Tuning a nanobody against a Bacillus SMI1/KNR4 family protein

The target was an SMI1/KNR4 family protein from Bacillus, possibly a single domain of it. Its site spanned several strands and neighboring loops, mixing acidic, polar and hydrophobic side chains.

Target sequence: MDRDHISQLLPLKICNGWSVVLNNLSSEKRMQEKYELLKLQNEKRNAVIKVIFENDQYHVKVAGLKTEKIYEEKSFNEIEQLLEELEYQIWTVGSGVLEGLQPLSQHVPNFLRLKIPEGWTVDYISLKDTDPKTLEANDDAWLFDFNQDLLQISHKAKNLLLDVGWYPEGDPTGSYGIELIKNGDWENPLEDIMCTGLKELTTQLDHIFMKEMKNEY

Starting nanobody: QVQLVESGGGSVQAGGSLRLSCAASGRTFIIRVTAWFRQAPGKERENVAVILRNSGWTYYAESVKGRFTISRDNAKNTVYLQMNSLKPEDTAVYYCAARTVDLDDDGELQRITYWGQGTQVTVSS

Backbone model:
């Protein structure tokens, strides 16, 4: 009651195609000796990633969604080591490495880490962790990282789309635009927010996730 | 400025198919969201389908789900609505709409919707 679920989550880099089936990812220890922290699935890649805490360790498992074949299983004592491996697996599996495809980058891209709750799917992300307030007007980042299509994530069960872009595209004087759309009704968005900084963006996204979890949409 | 031109409307018998096209010209790079709307005589305009440029995310009204398919050809700046299993209730003027956020004449960021002129679809029993 004193804290909401979103505030307790650890933020995570989640790339295109991943659906969040369960998210309790937190460093806070629970009374149970075994509990589930995360379940992600990617239908396009036919994959599932699970994270549990058991026997005082964090466990990450990568498996086939339909075949249940285990591709990777690792254990860690520290949450930071888990997070590094987890983000690596999310990226490499999401890029199709298990299917013999080559990833677009050998390193995990600098996507903004987000506290995406259960029920949401990342349809598209190019949103980086670059804070526009730290950039000079002639920085090349304006051309590559500040366009109209930064984040598109959907909640299928509620017919919600959360859409983030930078407007005008590539313009240092611009803003993040955040829209929450229900049932494709772009004429009457449930949220329509403009902000100029990365902290403000993150705060607004977390607030939207919190309201969704409270069934306020 | 963006201009939208619809084509492909016409008359068909119930059970038939039509494919509508929405060709965009002008500053098309600002278009992220394209939608089809329809308006039957004496009724309010209703949203039929929506598509996003990059993710390919789509939405369909319940009345057309399973029968209509929206798609996009980014190279041609054209959005299509494939209408199958047409019913007399589908008779309407169909409008293409595109949504963006851009500066208005006063330099303020605004949501802007561009509309086509519409194309008539008539489904006879």
């Amino acid at each position: 009651m004193d804290r909401d679920h979103i505030s307790q989550l650890l933020p995570l880099k989640i790339c295109n195609g991943w659906s969040v089936v369960l998210n309790n990812l937190s460093s806070e220890k629970r009374m149970q000796e075994k509990y589930e922290l995360l379940k992600l699935q990617n239908e396009k890649r036919n994959a599932v990633i699970k994270v549990i805490f058991e026997n005082d360790q964090y466990h990450v498992k990568v498996a086939g969604l339909k075949t249940e074949k285990i591709y990777e299983e690792k254990s860690f004592n520290e949450i930071e080591q888990l997070l590094e491996e987890l983000e690596y697996q999310i990226w490499t599996v999401g890029s199709g490495v298990l299917e013999g495809l080559q990833p677009l980058s050998q390193h995990v891209p600098n996507f903004l880490r987000l506290k995406i709750p259960e029920g949401w799917t990342v349809d598209y992300i190019s949103l980086k962790d670059t804070d526009p307030k730290t950039l000079e007007a002639n920085d090349d980042a304006w051309l590559f990282d500040f366009n109209q299509d930064l984040l598109q994530i959907s909640h299928k069960a509620k017919n919600l789309l959360l859409d983030v872009g930078w407007y005008p595209e590539g313009d240092p004087t611009g803003s993040y635009g955040i829209e929450l759309i229900k049932n494709g009704d772009w004429e009457n968005p449930l949220e329509d927010i403009m902000c100029t900084g990365l902290k403000e963006l993150t705060t607004q996204l977390d607030h939207i996730f919190m309201k969704e979890m409270k069934n306020e949409y | 400025q963006v201009q939208l031109v619809e084509s492909g409307g016409g008359s068909v018998q119930a059970g038939g198919s039509l494919r509508l096209s929405c060709a965009a010209s002008g500053r098309t790079f600002i278009i992220r969201v394209t939608a089809w709307f329809r308006q039957a005589p004496g009724k309010e305009r209703e949203n039929v389908a929506v598509i996003l440029r990059n993710s390919g995310w789509t939405y369909y009204a319940e009345s057309v789900k399973g029968r209509f398919t929206i798609s996009r050809d980014n190279a041609k700046n054209t959005v299509y609505l494939q209408m199958n299993s047409l019913k007399p209730e589908d008779t309407a003027v169909y409008y293409c709409a595109a949504r963006t956020v851009d500066l208005d004449d006063d330099g303020e960021l605004q949501r802007i919707t561009y509309w086509g002129q519409g194309t008539q679809v008539t489904v006879s029993s």

Structures and outcomes here were all computed rather than measured, so binding was judged only from modelled interfaces. Numbering is sequential along each chain, not an antibody scheme. Each variant was built from and compared with the reference, the best design up to that point.

The first variant changed R to G at position 53 and N to G at position 54, both in CDR2, and gave a large predicted loss. Binder R53 had formed a salt bridge with target D149, while N54 had hydrogen-bonded to D149 and rested against Y124. The glycines offered little beyond a backbone hydrogen bond to target Q152. Lost side chains and a floppier loop could both have contributed.

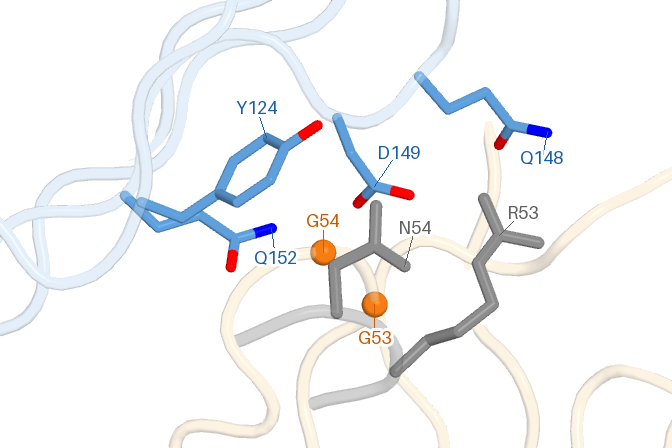
R to G at 53 and N to G at 54, with old side chains gray, new ones orange, and target Y124, Q148, D149 and Q152 blue. These views use one predicted model apiece and draw its polar contacts as dashes; the discussion ignores those that don't recur across predictions.

Changing R to Q at position 53 alone produced a predicted loss. Neutral glutamine could not replace the salt bridge to target D149 and found no lasting partner, suggesting that positive charge mattered here.

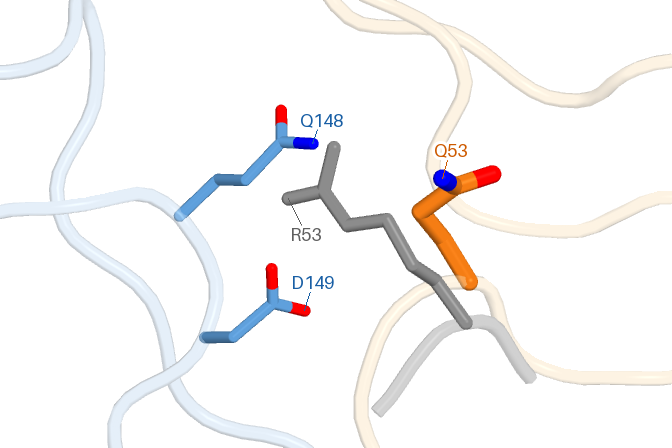
R to Q at 53, near target Q148 and D149.

Pairing F to I at position 29 in CDR1 with Y to K at position 59 in CDR2 brought a large predicted loss. Binder F29 had reached target Q148 through its backbone, while Y59 had lain against target N183 and G184. The variant could not be placed reliably, so losing the tyrosine's flat ring was only a possible explanation.

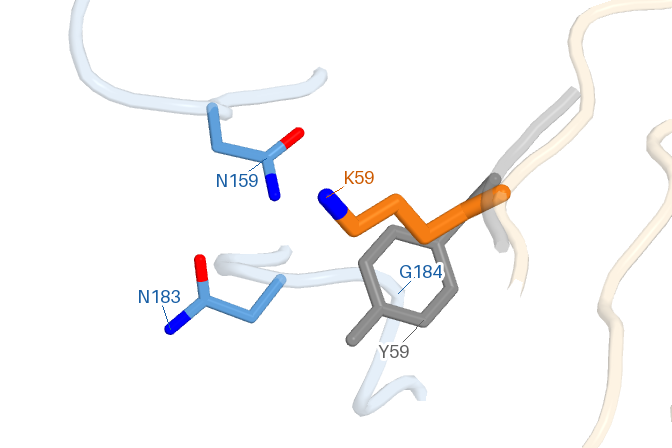
Y to K at 59, with target N159, N183 and G184.

With R to K at position 32, in CDR1, came a predicted gain, and this variant became the reference. Lysine kept arginine's salt bridge to target D163 and hydrogen bonds to Q148 and Y167, but gave up the bridge to D149. Binder I30 added a backbone hydrogen bond to target Q148. The slimmer cation may have fitted better, though the contacts did not clearly explain the gain.

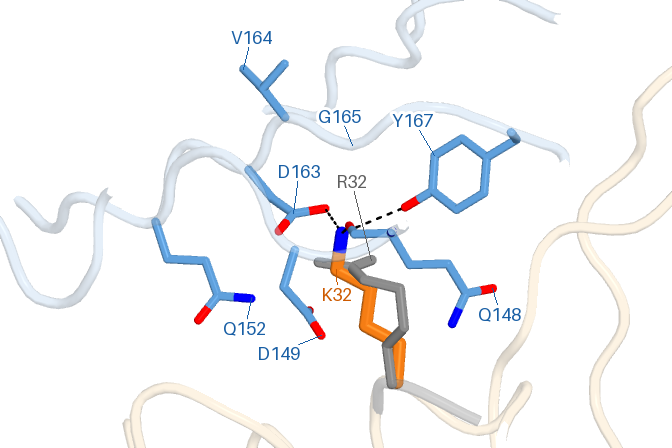
R to K at 32, among target Q148, D149, D163 and Y167.

Next, L to F at position 52 in CDR2 and R to K at position 111 in CDR3 together gave a predicted loss. Leucine had touched target Q152, L161 and W186, whereas phenylalanine reached only L161. Lysine preserved the salt bridges to target E179 and D192 but lacked arginine's close packing against them. Either change could have been responsible.

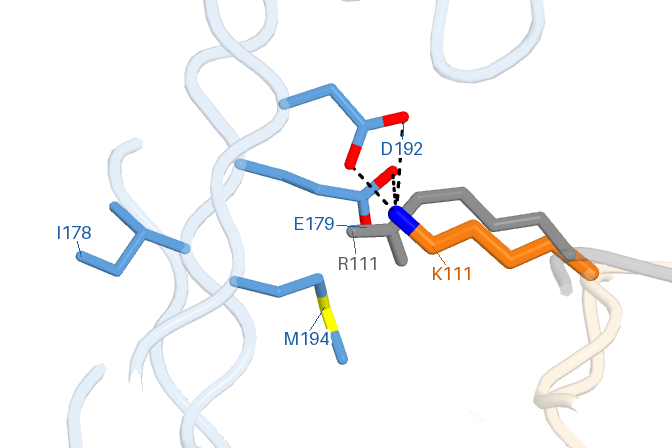
R to K at 111, near target E179 and D192.

Predicted binding held steady after R to N at position 99, in CDR3. Arginine had paired with target E179 and hydrogen-bonded to the backbone of W186, while asparagine simply leaned on W186. The charge appeared dispensable, and the reference kept R99.

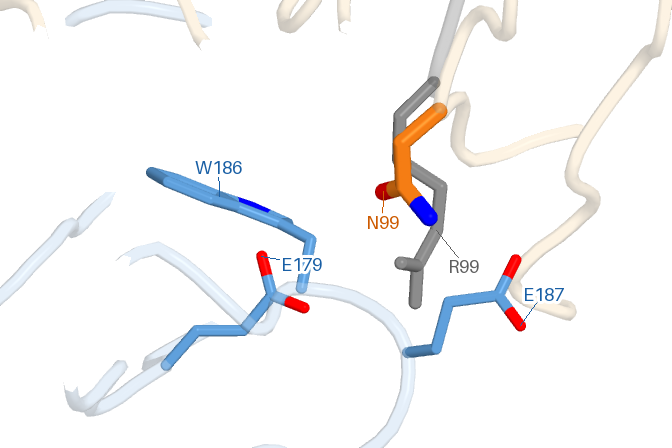
R to N at 99, with target E179, W186 and E187.

The change of I to F at position 30, in CDR1, was also neutral in the prediction and was not kept. Isoleucine's link to target Q148 had been through its backbone, and phenylalanine only grazed that residue, so the added ring seemed to find little use.

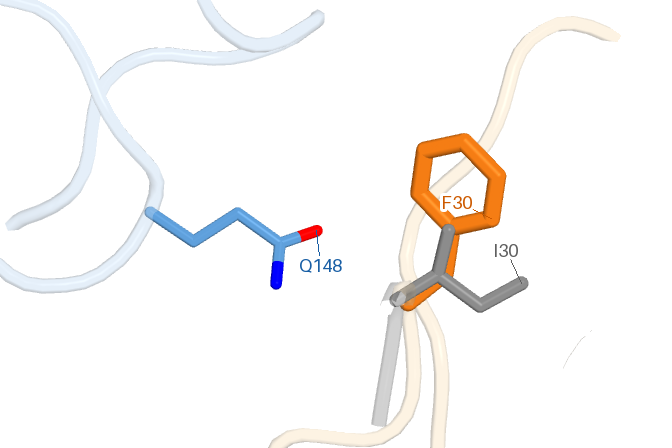
I to F at 30, beside target Q148.

A variant combining L to V at position 52 with R to P at position 111 showed a predicted loss. Valine scarcely reached target Q152 and L161, and proline abandoned both salt bridges to target E179 and D192. Removing a cation from this acidic patch was a plausible cause, though it was not tested alone.

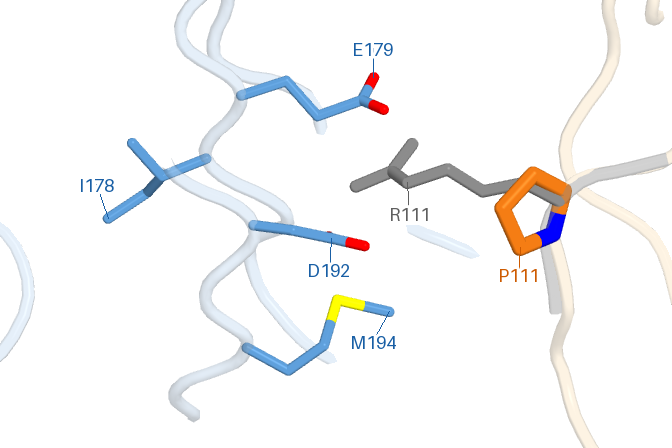
R to P at 111, near target E179 and D192.

Changing N to I at position 54 yielded a predicted gain and a new reference. Isoleucine surrendered asparagine's hydrogen bond to target Y124 but still sat against Y124 and D149. Binder K32 regained its bridge to target D149, although several hydrogen bonds elsewhere disappeared. A branched, nonpolar side chain probably suited the tyrosine ring better than an amide did.

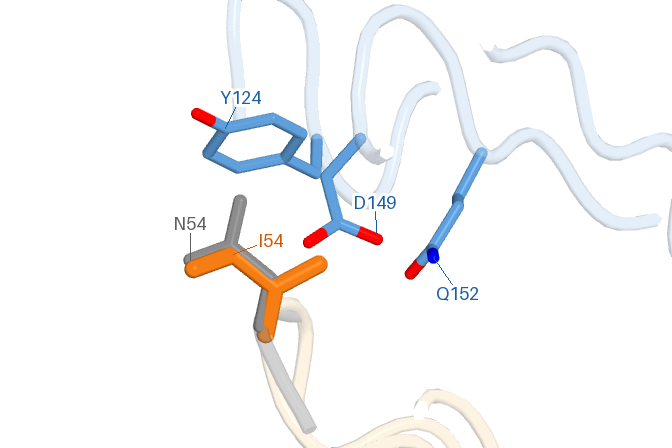
N to I at 54, with target Y124, D149 and Q152.

The pair V to M at position 33 in CDR1 and L to A at position 52 led to a predicted gain, and both entered the reference. Methionine extended valine's contact with target W186 to I181, while alanine relinquished most of leucine's contacts. Binder A35 and A97 also settled against target W186. Shrinking one side chain may have made room for the longer one, but their contributions were not separated.

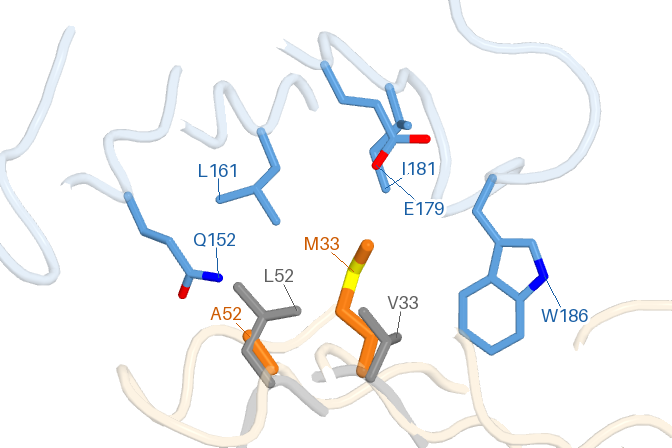
V to M at 33 and L to A at 52, around target Q152, L161, I181 and W186.

Changing M to V at position 33 and I to N at position 54 caused a large predicted loss. Valine no longer reached target I181, and asparagine recovered its hydrogen bond to target Y124 but lost contact with Q152. Binder A35, A97 and T113 all lost their hold on target W186. With A52 still present, the small alanine was evidently not enough by itself.

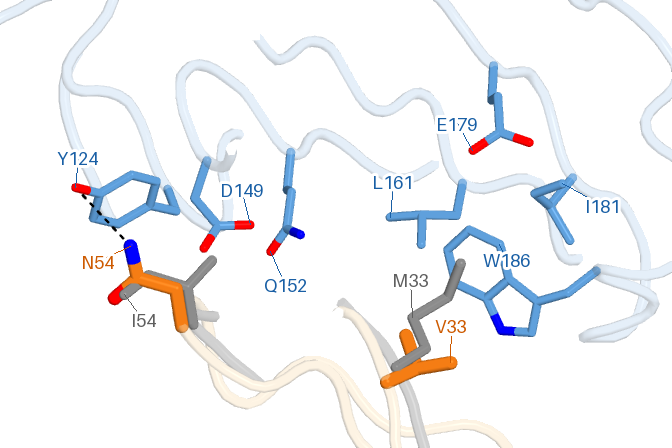
M to V at 33 and I to N at 54, with target Y124, Q152, I181 and W186.

For F to D at position 29, predicted binding was essentially unchanged, and the reference stood. The backbone hydrogen bond to target Q148 survived this drastic side-chain swap. Such tolerance hinted that position 59 had driven the earlier loss involving both positions.

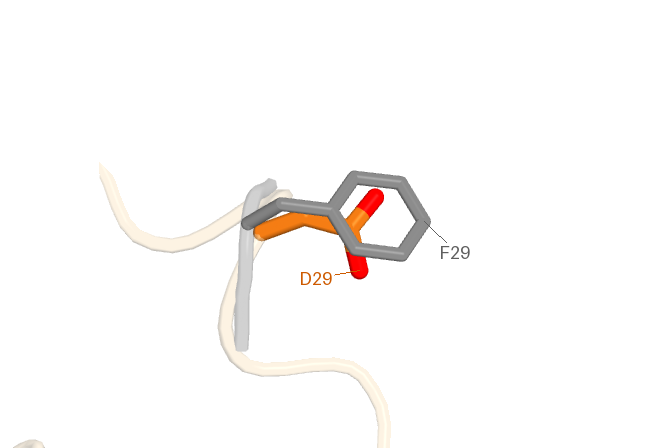
F to D at 29, with no target residue close enough to draw.

Together, A to S at position 35 in CDR1 and S to F at position 55 in CDR2 resulted in a predicted loss. Serine 35 kept alanine's contact with target W186 and added a hydrogen bond. Phenylalanine still touched target D123 but lost the old serine's packing and hydrogen bond with Q152. A bulky ring may have suited that polar spot poorly, though neither change was isolated.

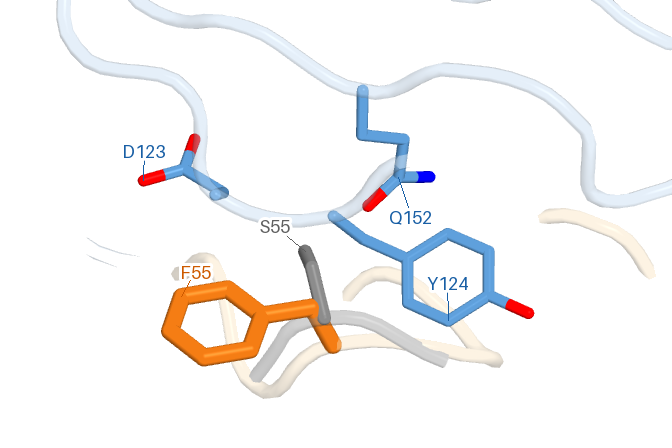
S to F at 55, near target D123, Y124 and Q152.

A variant with R to S at position 99 registered a large predicted loss. In this reference, arginine bridged target E179 and E187 and both touched and hydrogen-bonded to W186. No dependable binding arrangement emerged for serine, leaving the cause uncertain.

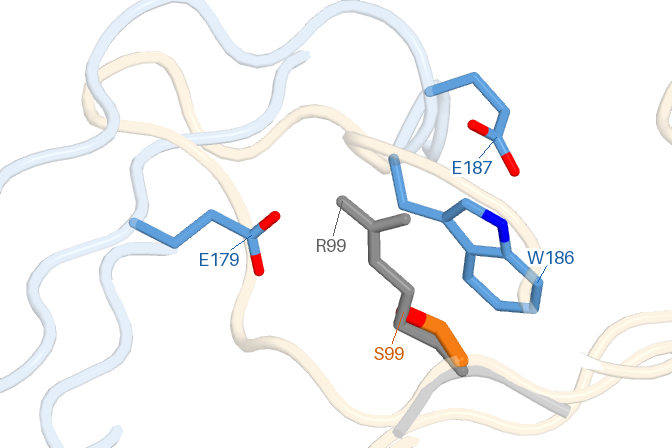
R to S at 99, overlaid on the earlier design's pose, with target E179, W186 and E187.

Tried on this newer reference, R to N at position 99 left predicted binding about level and was not adopted. Asparagine lost both salt bridges yet stayed against target W186. Charge alone therefore could not explain the serine result; perhaps serine was too small to cover the tryptophan.

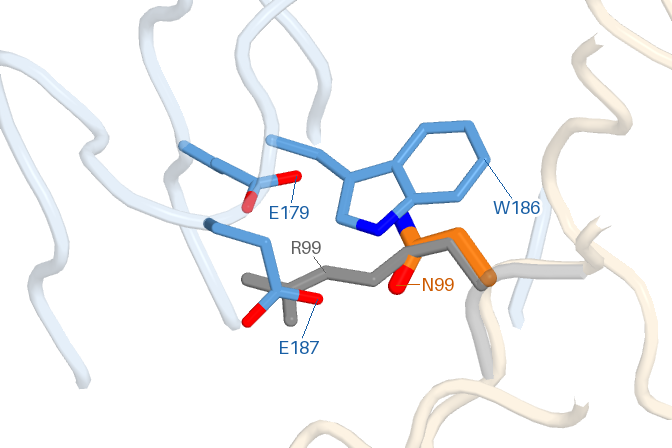
R to N at 99, beside target E179, W186 and E187.

Combining T to S at position 34 in CDR1 with L to V at position 103 in CDR3 made no appreciable predicted difference, and neither was kept. Position 34 only skimmed target W186 either way. Valine met target Y167 and P168 more fully than leucine had, but binder K32 and L109 lost packing there, possibly cancelling any benefit.

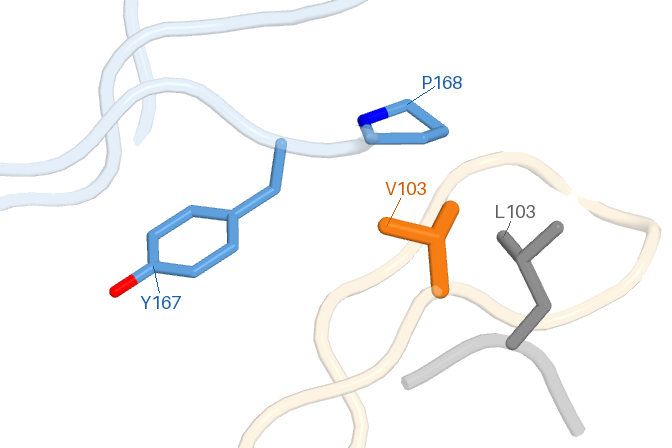
L to V at 103, with target Y167 and P168.

After L to D at position 103, the prediction was much the same, so the reference stayed. Aspartate rested on target P168, which leucine had only brushed. Accepting a charge suggested that this position lay at the exposed rim.

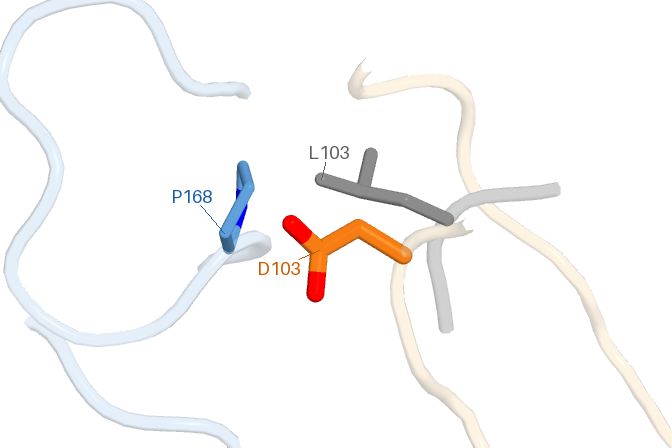
L to D at 103, next to target P168.

The best design overall carried K32, M33, A52 and I54. It showed a large predicted gain over the start, with a confidently modelled interface.

Final nanobody: QVQLVESGGGSVQAGGSLRLSCAASGRTFIIKMTAWFRQAPGKERENVAVIARISGWTYYAESVKGRFTISRDNAKNTVYLQMNSLKPEDTAVYYCAARTVDLDDDGELQRITYWGQGTQVTVSS

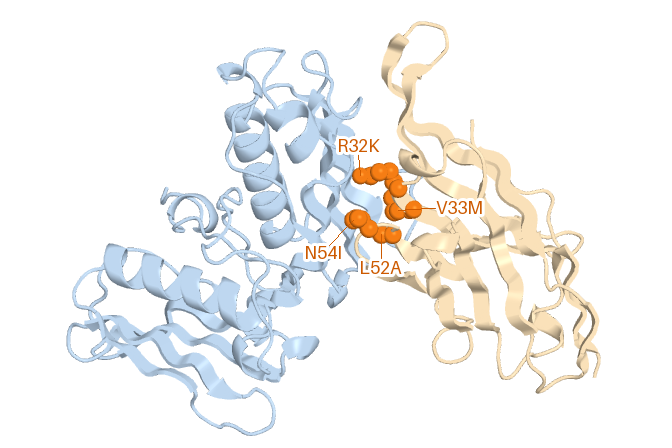
The whole final complex, with the target pale blue, the binder pale orange and side chains differing from the start as orange spheres.

For this target, the predictions favored nonpolar packing flanked by positive charges. Binder M33, paired with a small A52, covered target I181 and W186, while binder I54 lay against target Y124. The acidic residues were best met by binder K32 at target D149 and D163, binder R53 at target D149 and, less certainly, binder R111 at target E179 and D192. Binder position 99 accepted arginine or asparagine against target W186, and positions 29, 30, 34 and 103 tolerated the changes tried.

The predictions argued against neutralizing binder R53, putting serine at 99, or reverting 33 and 54 together. On the weaker evidence of paired changes, they also favored avoiding glycine at 54 and keeping a small polar S55 and an aromatic Y59.